User: How can a small helical binder cover a patch where oily and aromatic side chains sit among charged ones, without stranding charges away from water? The target is a NadR/Ttd14 AAA domain-containing protein from Erwiniaceae.

Target: MSQITSIAFEGMPFTGKTSALKALLHSGFCRHYIPETIVDVTDGQSAQLNDYYKHLAALEQRKKGHHCLIDRSPLSTWVVDQVEPRPFFCSEYLSSIDAIIVFTDAQDNISFPSMSCHSDPSPWMRKENIVKMKSLYEWVCQNGYFRQVPAYSFNSSLFTENSLAKLVQLIDTIRSKK

Starting minibinder: MTPEELKKLSAKEVLKYFGKNPEKLDDKEMRKILTAAMIEVESKDGKNKKRVETLKSAYAGMQ

Modelled complex:
């Protein structure tokens, strides 16, 4: 166990999380990654379905002896549940995750389209949620864990060569811990 | 609910049940039931073949 790890990448949208995952895959550093899930149901069942799917996928990779990286986790569901109260977070689906890396933006600002559209826009896209959701991620980083899963802050900056090397170093450090 | 009662529900109803009762997933039969329901829902649309393949692989390992 101490060598095989599953690490979830978390954070507000537009912090470079998905781009970082793709860069690691392209460079060959990561060959076992669980992508962002597809939401095809209009109720909250899709959040639980996606979290459970990622839980199963991570367990499958662990059975094969593979490290894996996961694009979001039940922490994302929990964050949304705090701004739009819903009973969709399930802590059990965290049990396949050894660590969380929370991507932060060094510039203190997250640029979202300011969209007041349509009857059911994404909670991530609602302006009133952004400040609170960002503060929840910051709180997790300050605590150093979420529901007993160690949490690490990674300060990303778009278009810097140094950022990917620092991320690799953080992942290697997490993988060497016991 | 019992595994027998859950097997009589639609796949979406099974997903809703486990959304409210996630602690039930300690039981292997319950995990099989949830996973089968997820396969049915995801297969019906066909939009994500890789996800269906992963779920089926996990399901086979539960046998």
């Amino acid at each position: 166990m101490s060598q095989i790890t599953s690490i979830a990448f978390e954070g507000m949208p537009f912090t470079g999380k998905t781009s970082a995952l793709k860069a690691l895959l392209h460079s060959g550093f990561c060959r076992h990654y669980i992508p962002e899930t597809i939401v095809d149901v209009t109720d909250g069942q899709s959040a639980q379905l996606n979290d459970y799917y990622k839980h199963l996928a991570a367990l499958e990779q662990r059975k094969k002896g593979h490290h894996c990286l996961i694009d979001r986790s039940p922490l994302s569901t929990w964050v949304v549940d705090q701004v739009e109260p819903r009973p969709f977070f399930c802590s059990e689906y965290l049990s396949s995750i050894d660590a969380i890396i929370v991507f932060t933006d060094a510039q203190d600002n997250i640029s979202f389209p300011s969209m007041s559209c349509h009857s059911d826009p994404s909670p991530w896209m609602r302006k009133e949620n952004i400040v609170k959701m960002k503060s929840l991620y910051e709180w997790v980083c300050q605590n150093g864990y979420f529901r007993q899963v160690p949490a690490y802050s990674f300060n990303s900056s778009l278009f810097t060569e140094n950022s990917l090397a620092k991320l690799v170093q953080l992942i290697d450090t997490i993988r060497s811990k016991k | 609910m019992t595994p027998e009662e859950l097997k009589k529900l639609s796949a979406k109803e099974v997903l809703k049940y486990f959304g409210k009762n996630p602690e039930k997933l300690d039981d292997k039969e319950m995990r099989k039931i949830l996973t089968a329901a997820m396969i049915e829902v995801e297969s019906k649309d066909g939009k994500n073949k890789k996800r269906v393949e992963t779920l089926k692989s996990a399901y086979a390992g539960m046998q």

Reply: It has to match both shape and polarity, and the starting design has no convincing placement on the target. Every structure and outcome here is computed, and none is measured.

User: What happens with binder leucine 15 to valine, leucine 34 to tyrosine, arginine 51 to tyrosine and serine 57 to asparagine?

Reply: This variant is predicted to bind worse than the start. The replacements span helices 2 to 4, but neither design docks reliably, so contacts cannot explain why.

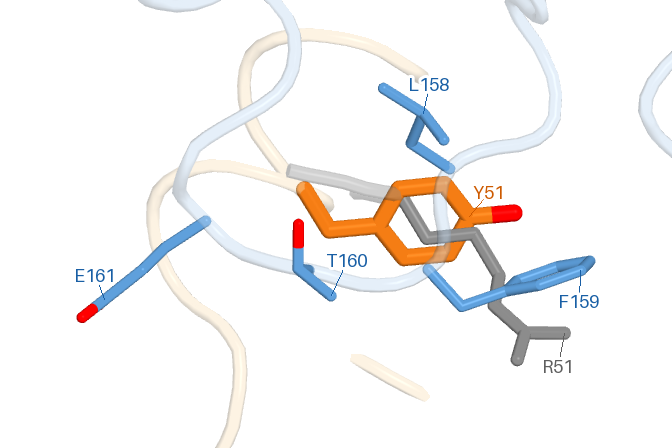
Arginine 51 to tyrosine near target Leu158 and Phe159, with the old binder overlaid on the new pose (old side chain gray, new orange, target blue). Throughout, dashed lines are the polar contacts of just the one model drawn; the description keeps to bonds found in a majority of the models.

User: And arginine 31 to glutamate alone?

Reply: It is predicted to bind more weakly than the start. A charge on helix 3 is reversed, with no dependable interface to interpret.

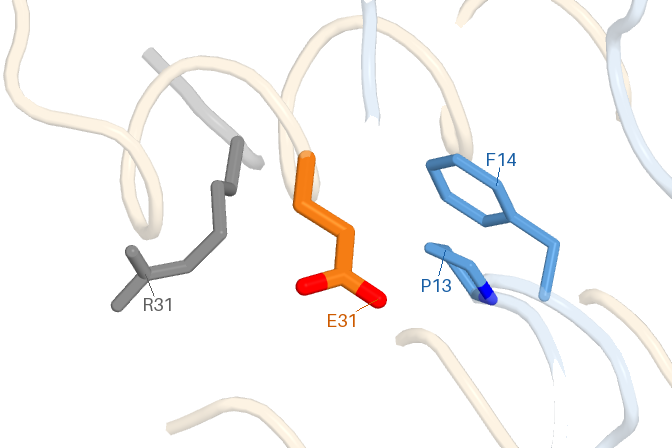
Arginine 31 to glutamate, overlaid near target Pro13 and Phe14.

User: What about leucine 34 to asparagine?

Reply: Worse binding is predicted. Helix 3 trades a hydrophobic side chain for a polar amide, and the binder's placement remains uncertain.

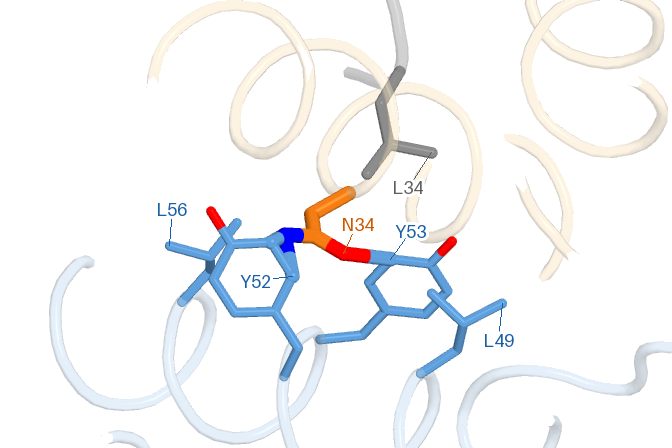
Leucine 34 to asparagine, overlaid near target Leu49, Tyr52 and Tyr53.

User: Phenylalanine 18 to tyrosine, glutamate 42 to arginine, asparagine 48 to phenylalanine and arginine 51 to leucine?

Reply: This combination is also predicted to bind more weakly, with no trustworthy contacts to say why. The start remains the best design so far.

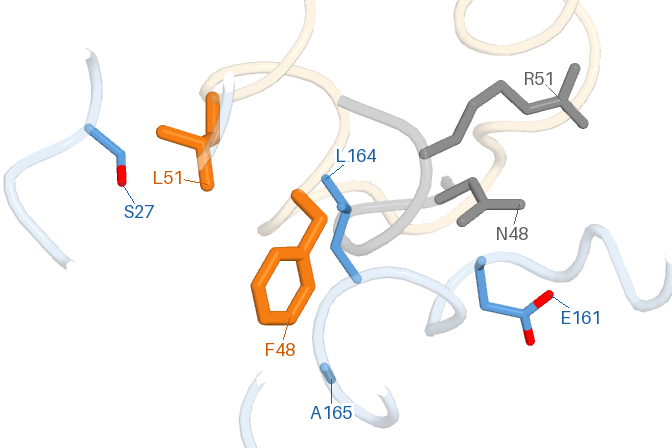
Arginine 51 to leucine and asparagine 48 to phenylalanine, overlaid near target Glu161 and Leu164.

User: How about glycine 19 to alanine, glutamate 23 to proline, arginine 51 to serine and glycine 61 to aspartate?

Reply: This variant is predicted to bind far better and becomes the best design so far. The binder now has a defined position: its Ala19 in helix 2 rests against target Leu49, and its loop Pro23 grazes target Tyr93. On helix 4, Ser51 meets target Tyr53 and Asp61 forms a salt bridge with target Lys63. Replacing flexible glycines may also steady the helices, though no single replacement can take the credit.

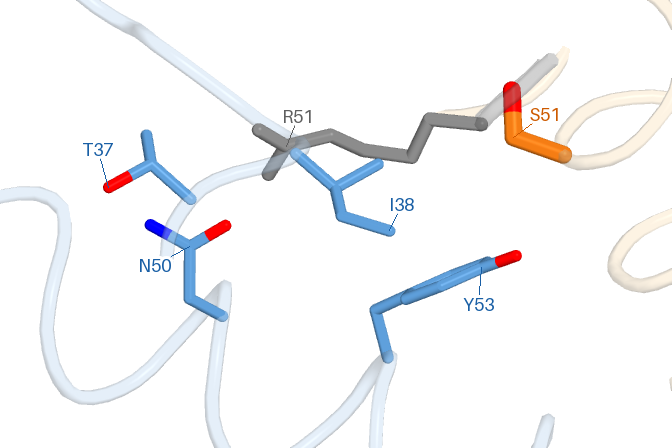
Arginine 51 to serine near target Thr37 and Tyr53.

User: From there, proline 3 to lysine, leucine 34 to tyrosine, lysine 44 to alanine and alanine 58 to isoleucine?

Reply: It is predicted to bind far worse, and its placement becomes uncertain. Binder Leu34 and Ala58 lie against target Tyr52 and Leu56 respectively, so larger side chains may crowd that helix. Binder positions 3 and 44 have no steady contact to lose.

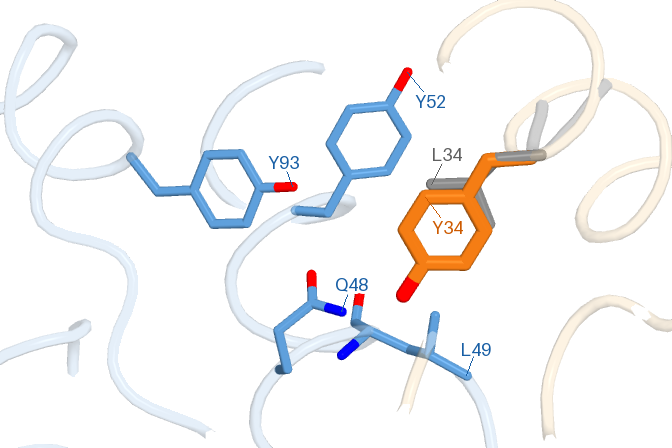
Leucine 34 to tyrosine, overlaid on the earlier pose near target Leu49 and Tyr52.

User: Leucine 25 to isoleucine, arginine 31 to lysine, glutamate 42 to proline and serine 57 to aspartate?

Reply: Much weaker binding is predicted, without reliable docking. Binder Leu25 nestles against target His55, Glu92 and Tyr93, and binder Ser57 hydrogen-bonds to target Glu60. Aspartate could repel that glutamate, while proline could distort helix 3.

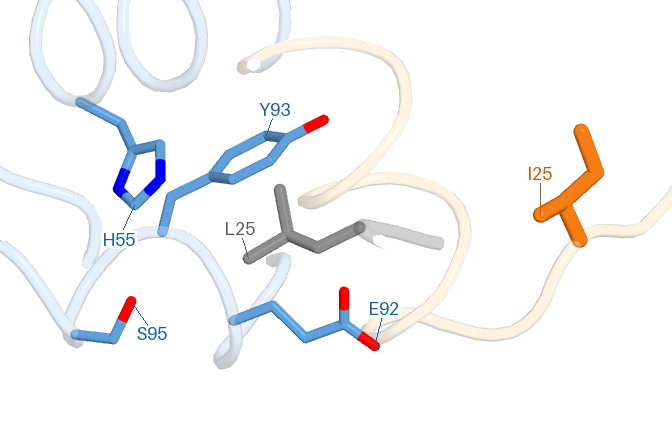
Leucine 25 to isoleucine, overlaid on the earlier pose near target His55, Glu92 and Tyr93.

User: What does arginine 31 to glutamate do in this background?

Reply: The variant is predicted to bind far more weakly and loses its defined placement. Binder Arg31 only brushes target Tyr52 and Leu56, so lost contacts hardly explain this. A negative charge may be unwelcome near a target face carrying Glu60 and Glu92.

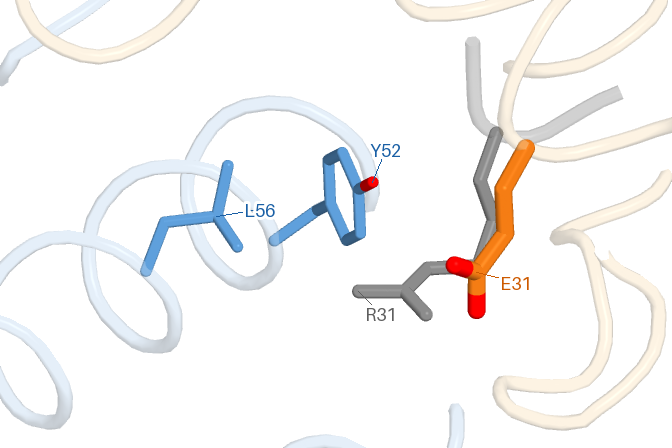
Arginine 31 to glutamate near target Tyr52 and Leu56.

User: Lysine 20 to glutamate, leucine 34 to tyrosine, threonine 35 to valine and leucine 55 to tyrosine?

Reply: This set is predicted to bind much worse, with no settled position. Beforehand, binder Leu34 and Leu55 press against target Tyr52 and Tyr53, and binder Thr35 hydrogen-bonds to that same Tyr52. The new rings may not fit where the leucines do.

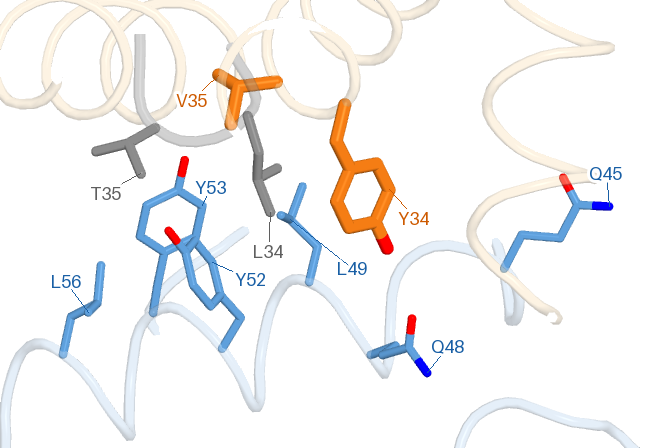
Leucine 34 to tyrosine and threonine 35 to valine near target Leu49, Tyr52 and Leu56.

User: Alanine 19 to isoleucine, glutamate 42 to serine, leucine 55 to threonine and aspartate 61 to serine?

Reply: The prediction is far weaker binding and uncertain docking. Serine cannot keep the salt bridge to target Lys63, threonine offers target Tyr53 less nonpolar surface, and isoleucine may crowd target Leu49. Any of these could contribute.

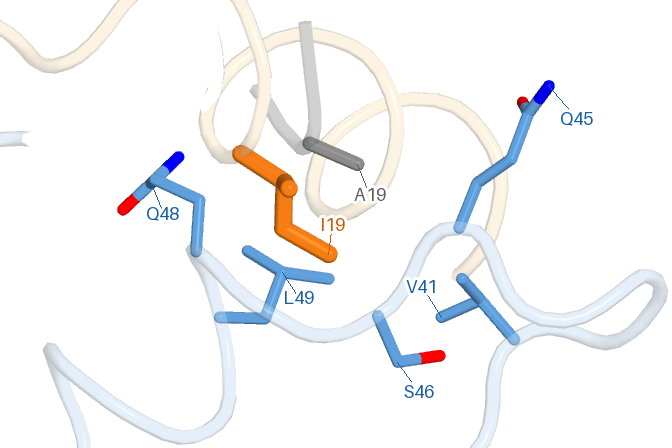
Alanine 19 to isoleucine, overlaid on the earlier pose near target Gln48 and Leu49.

User: Threonine 35 to valine, glutamate 42 to phenylalanine, serine 51 to arginine and alanine 58 to valine?

Reply: This variant is predicted to bind more tightly, and all four replacements carry forward. Binder Phe42 packs against target Val39, which the glutamate only skims. Restored Arg51 reaches target Thr37 as well as Tyr53, and binder Val58 covers target Glu60 as well as Leu56. Binder Thr54 also gains contact with that glutamate.

Hydrogen bonds are lost from binder position 35 to target Tyr52 and from binder Leu25 to target Glu92. The broader packing plausibly outweighs them.

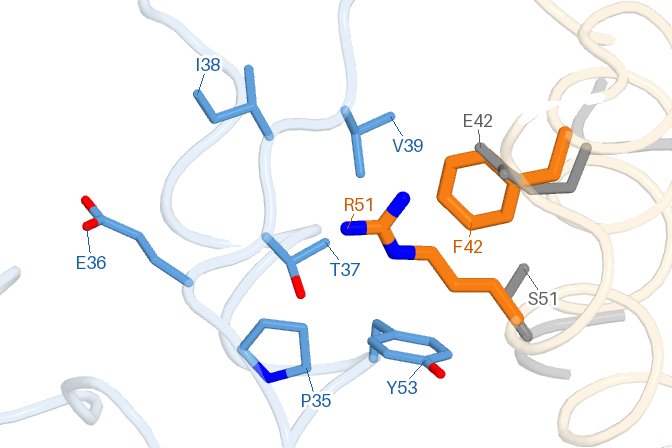
Serine 51 to arginine and glutamate 42 to phenylalanine near target Thr37, Val39 and Tyr53.

User: Lysine 20 to arginine, arginine 31 to tyrosine, phenylalanine 42 to alanine and valine 58 to tyrosine?

Reply: Against the new best design so far, it is predicted to bind far worse, with no clear placement. It removes binder Arg31, now hydrogen-bonded to target Tyr52, and the ring covering target Val39. Tyrosine may also be too bulky beside target Leu56.

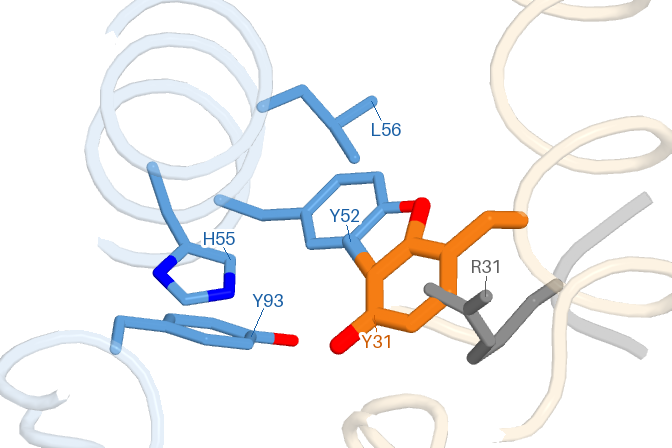
Arginine 31 to tyrosine near target Tyr52, His55 and Leu56.

User: Lysine 16 to glutamate, alanine 19 to histidine, phenylalanine 42 to tryptophan and threonine 54 to leucine?

Reply: This one is predicted to bind worse, although it still docks. Binder position 16 shifts from target Thr42 to Val41, position 19 leaves target Leu49 for Val41, Ser46 and Phe88, and position 42 leaves target Val39 for Tyr53. Binder Leu54 and Leu15 pick up target Leu56 and Leu49 respectively. The new contacts apparently fit less well than those they displace.

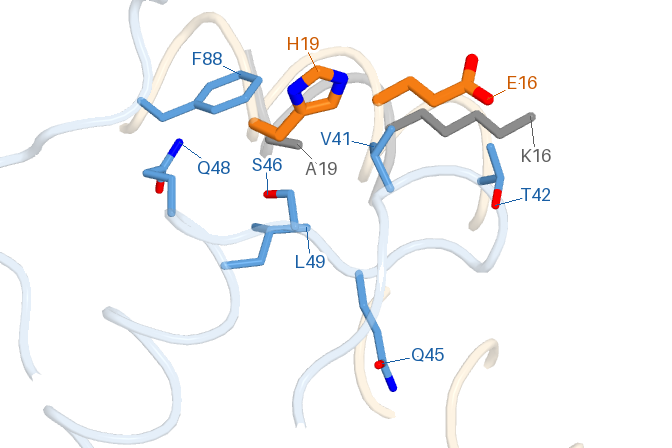
Alanine 19 to histidine and lysine 16 to glutamate near target Val41, Thr42 and Leu49.

User: What about leucine 25 to glutamine alone?

Reply: It is predicted to bind about as well, and leucine stays. This binder loop position keeps its contact with target Glu92 but loses Tyr93, suggesting that touching that ring matters little here.

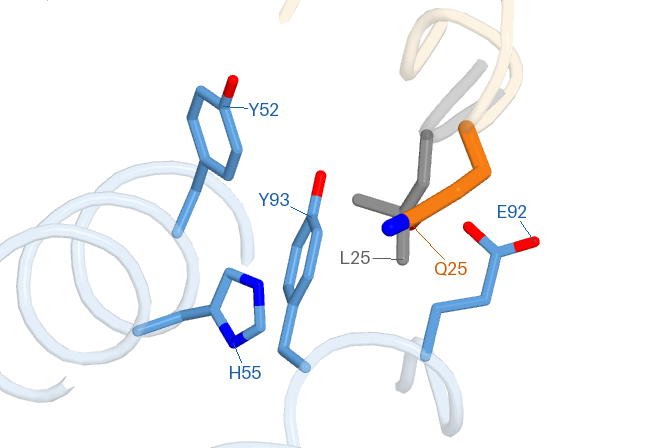
Leucine 25 to glutamine near target Glu92 and Tyr93.

User: Leucine 15 to phenylalanine, proline 22 to asparagine, leucine 25 to threonine and threonine 54 to lysine?

Reply: Binding is predicted to be much weaker, and the placement is unreliable. All four original residues touch the target, including Leu15 at target Val41, Pro22 at target Gln48, and Thr54 at target Ala57 and Glu60. Added bulk or a looser loop could be responsible.

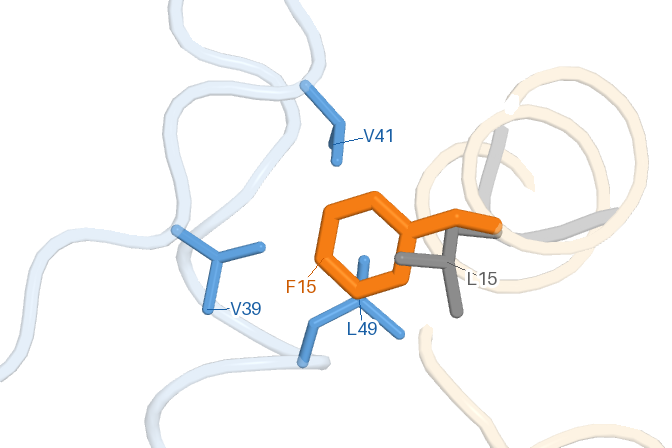
Leucine 15 to phenylalanine, overlaid on the earlier pose near target Val39, Val41 and Leu49.

User: Arginine 31 to asparagine, leucine 34 to aspartate, arginine 51 to leucine and threonine 54 to isoleucine?

Reply: This variant is predicted to bind far more weakly, without a defined interface. Aspartate puts a charge where leucine covers target Tyr52, which is probably costly, and binder Leu51 may not span target Thr37 and Tyr53 as arginine does.

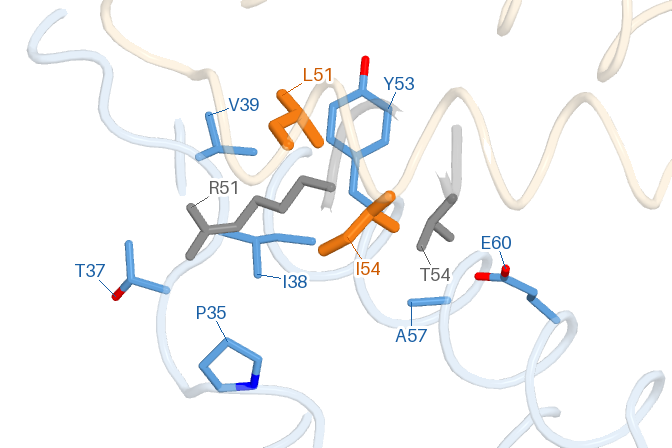
Arginine 51 to leucine and threonine 54 to isoleucine near target Thr37, Tyr53 and Glu60.

User: And arginine 31 to glutamine?

Reply: It is predicted to bind better, and the replacement is kept. Binder Gln31 retains the hydrogen bond to target Tyr52 and also packs against it. Binder Val35 settles onto the same tyrosine, and binder Leu25 regains its backbone hydrogen bond to target Glu92. A neutral amide of this length seems to fit more closely than arginine while avoiding glutamate's charge.

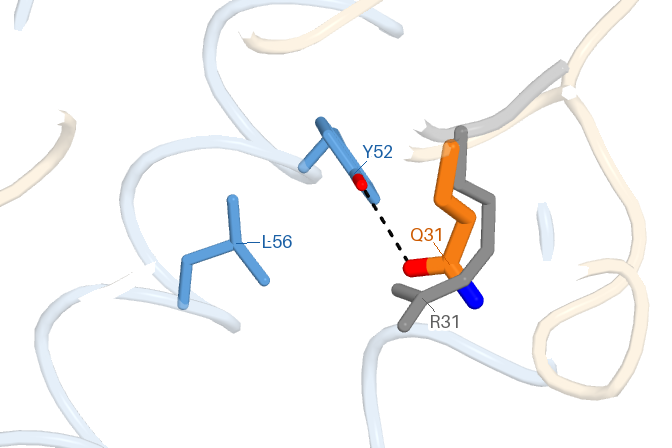
Arginine 31 to glutamine near target Tyr52 and Leu56.

User: Which design is best overall, and what does this target want?

Reply: The glutamine variant, which is predicted to bind far better than the start: MTPEELKKLSAKEVLKYFAKNPPKLDDKEMQKILVAAMIEVFSKDGKNKKRVETLKSVYADMQ

It carries the new residues Ala19, Pro23, Gln31, Val35, Phe42, Val58 and Asp61.

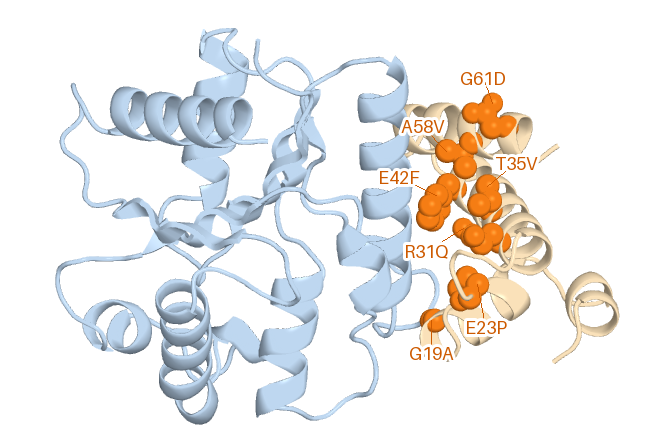
The final complex, with the target pale blue, the binder pale orange and side chains that differ from the start as orange spheres.

The predictions favor moderately sized nonpolar side chains along the target helix bearing Leu49, Tyr52, Tyr53 and Leu56, supplied by binder Ala19, Leu34, Val35, Met38, Leu55 and Val58. The clearest single preference is glutamine at binder position 31, facing target Tyr52.

Around that core, they favor binder Leu15 and Phe42 on target Val41 and Val39, a long Arg51 reaching target Thr37, and the binder's Pro22 and Leu25 loop beside target Tyr93. The charged edge takes polar partners: binder Ser57 for target Glu60, and binder Asp61 for target Lys63, despite its closeness to that glutamate.

They disfavor glutamate at binder position 31. Less certainly, since these replacements come in groups, they also disfavor tyrosine at binder positions 34, 55 or 58, bulk at 19, and aspartate at 34 or 57.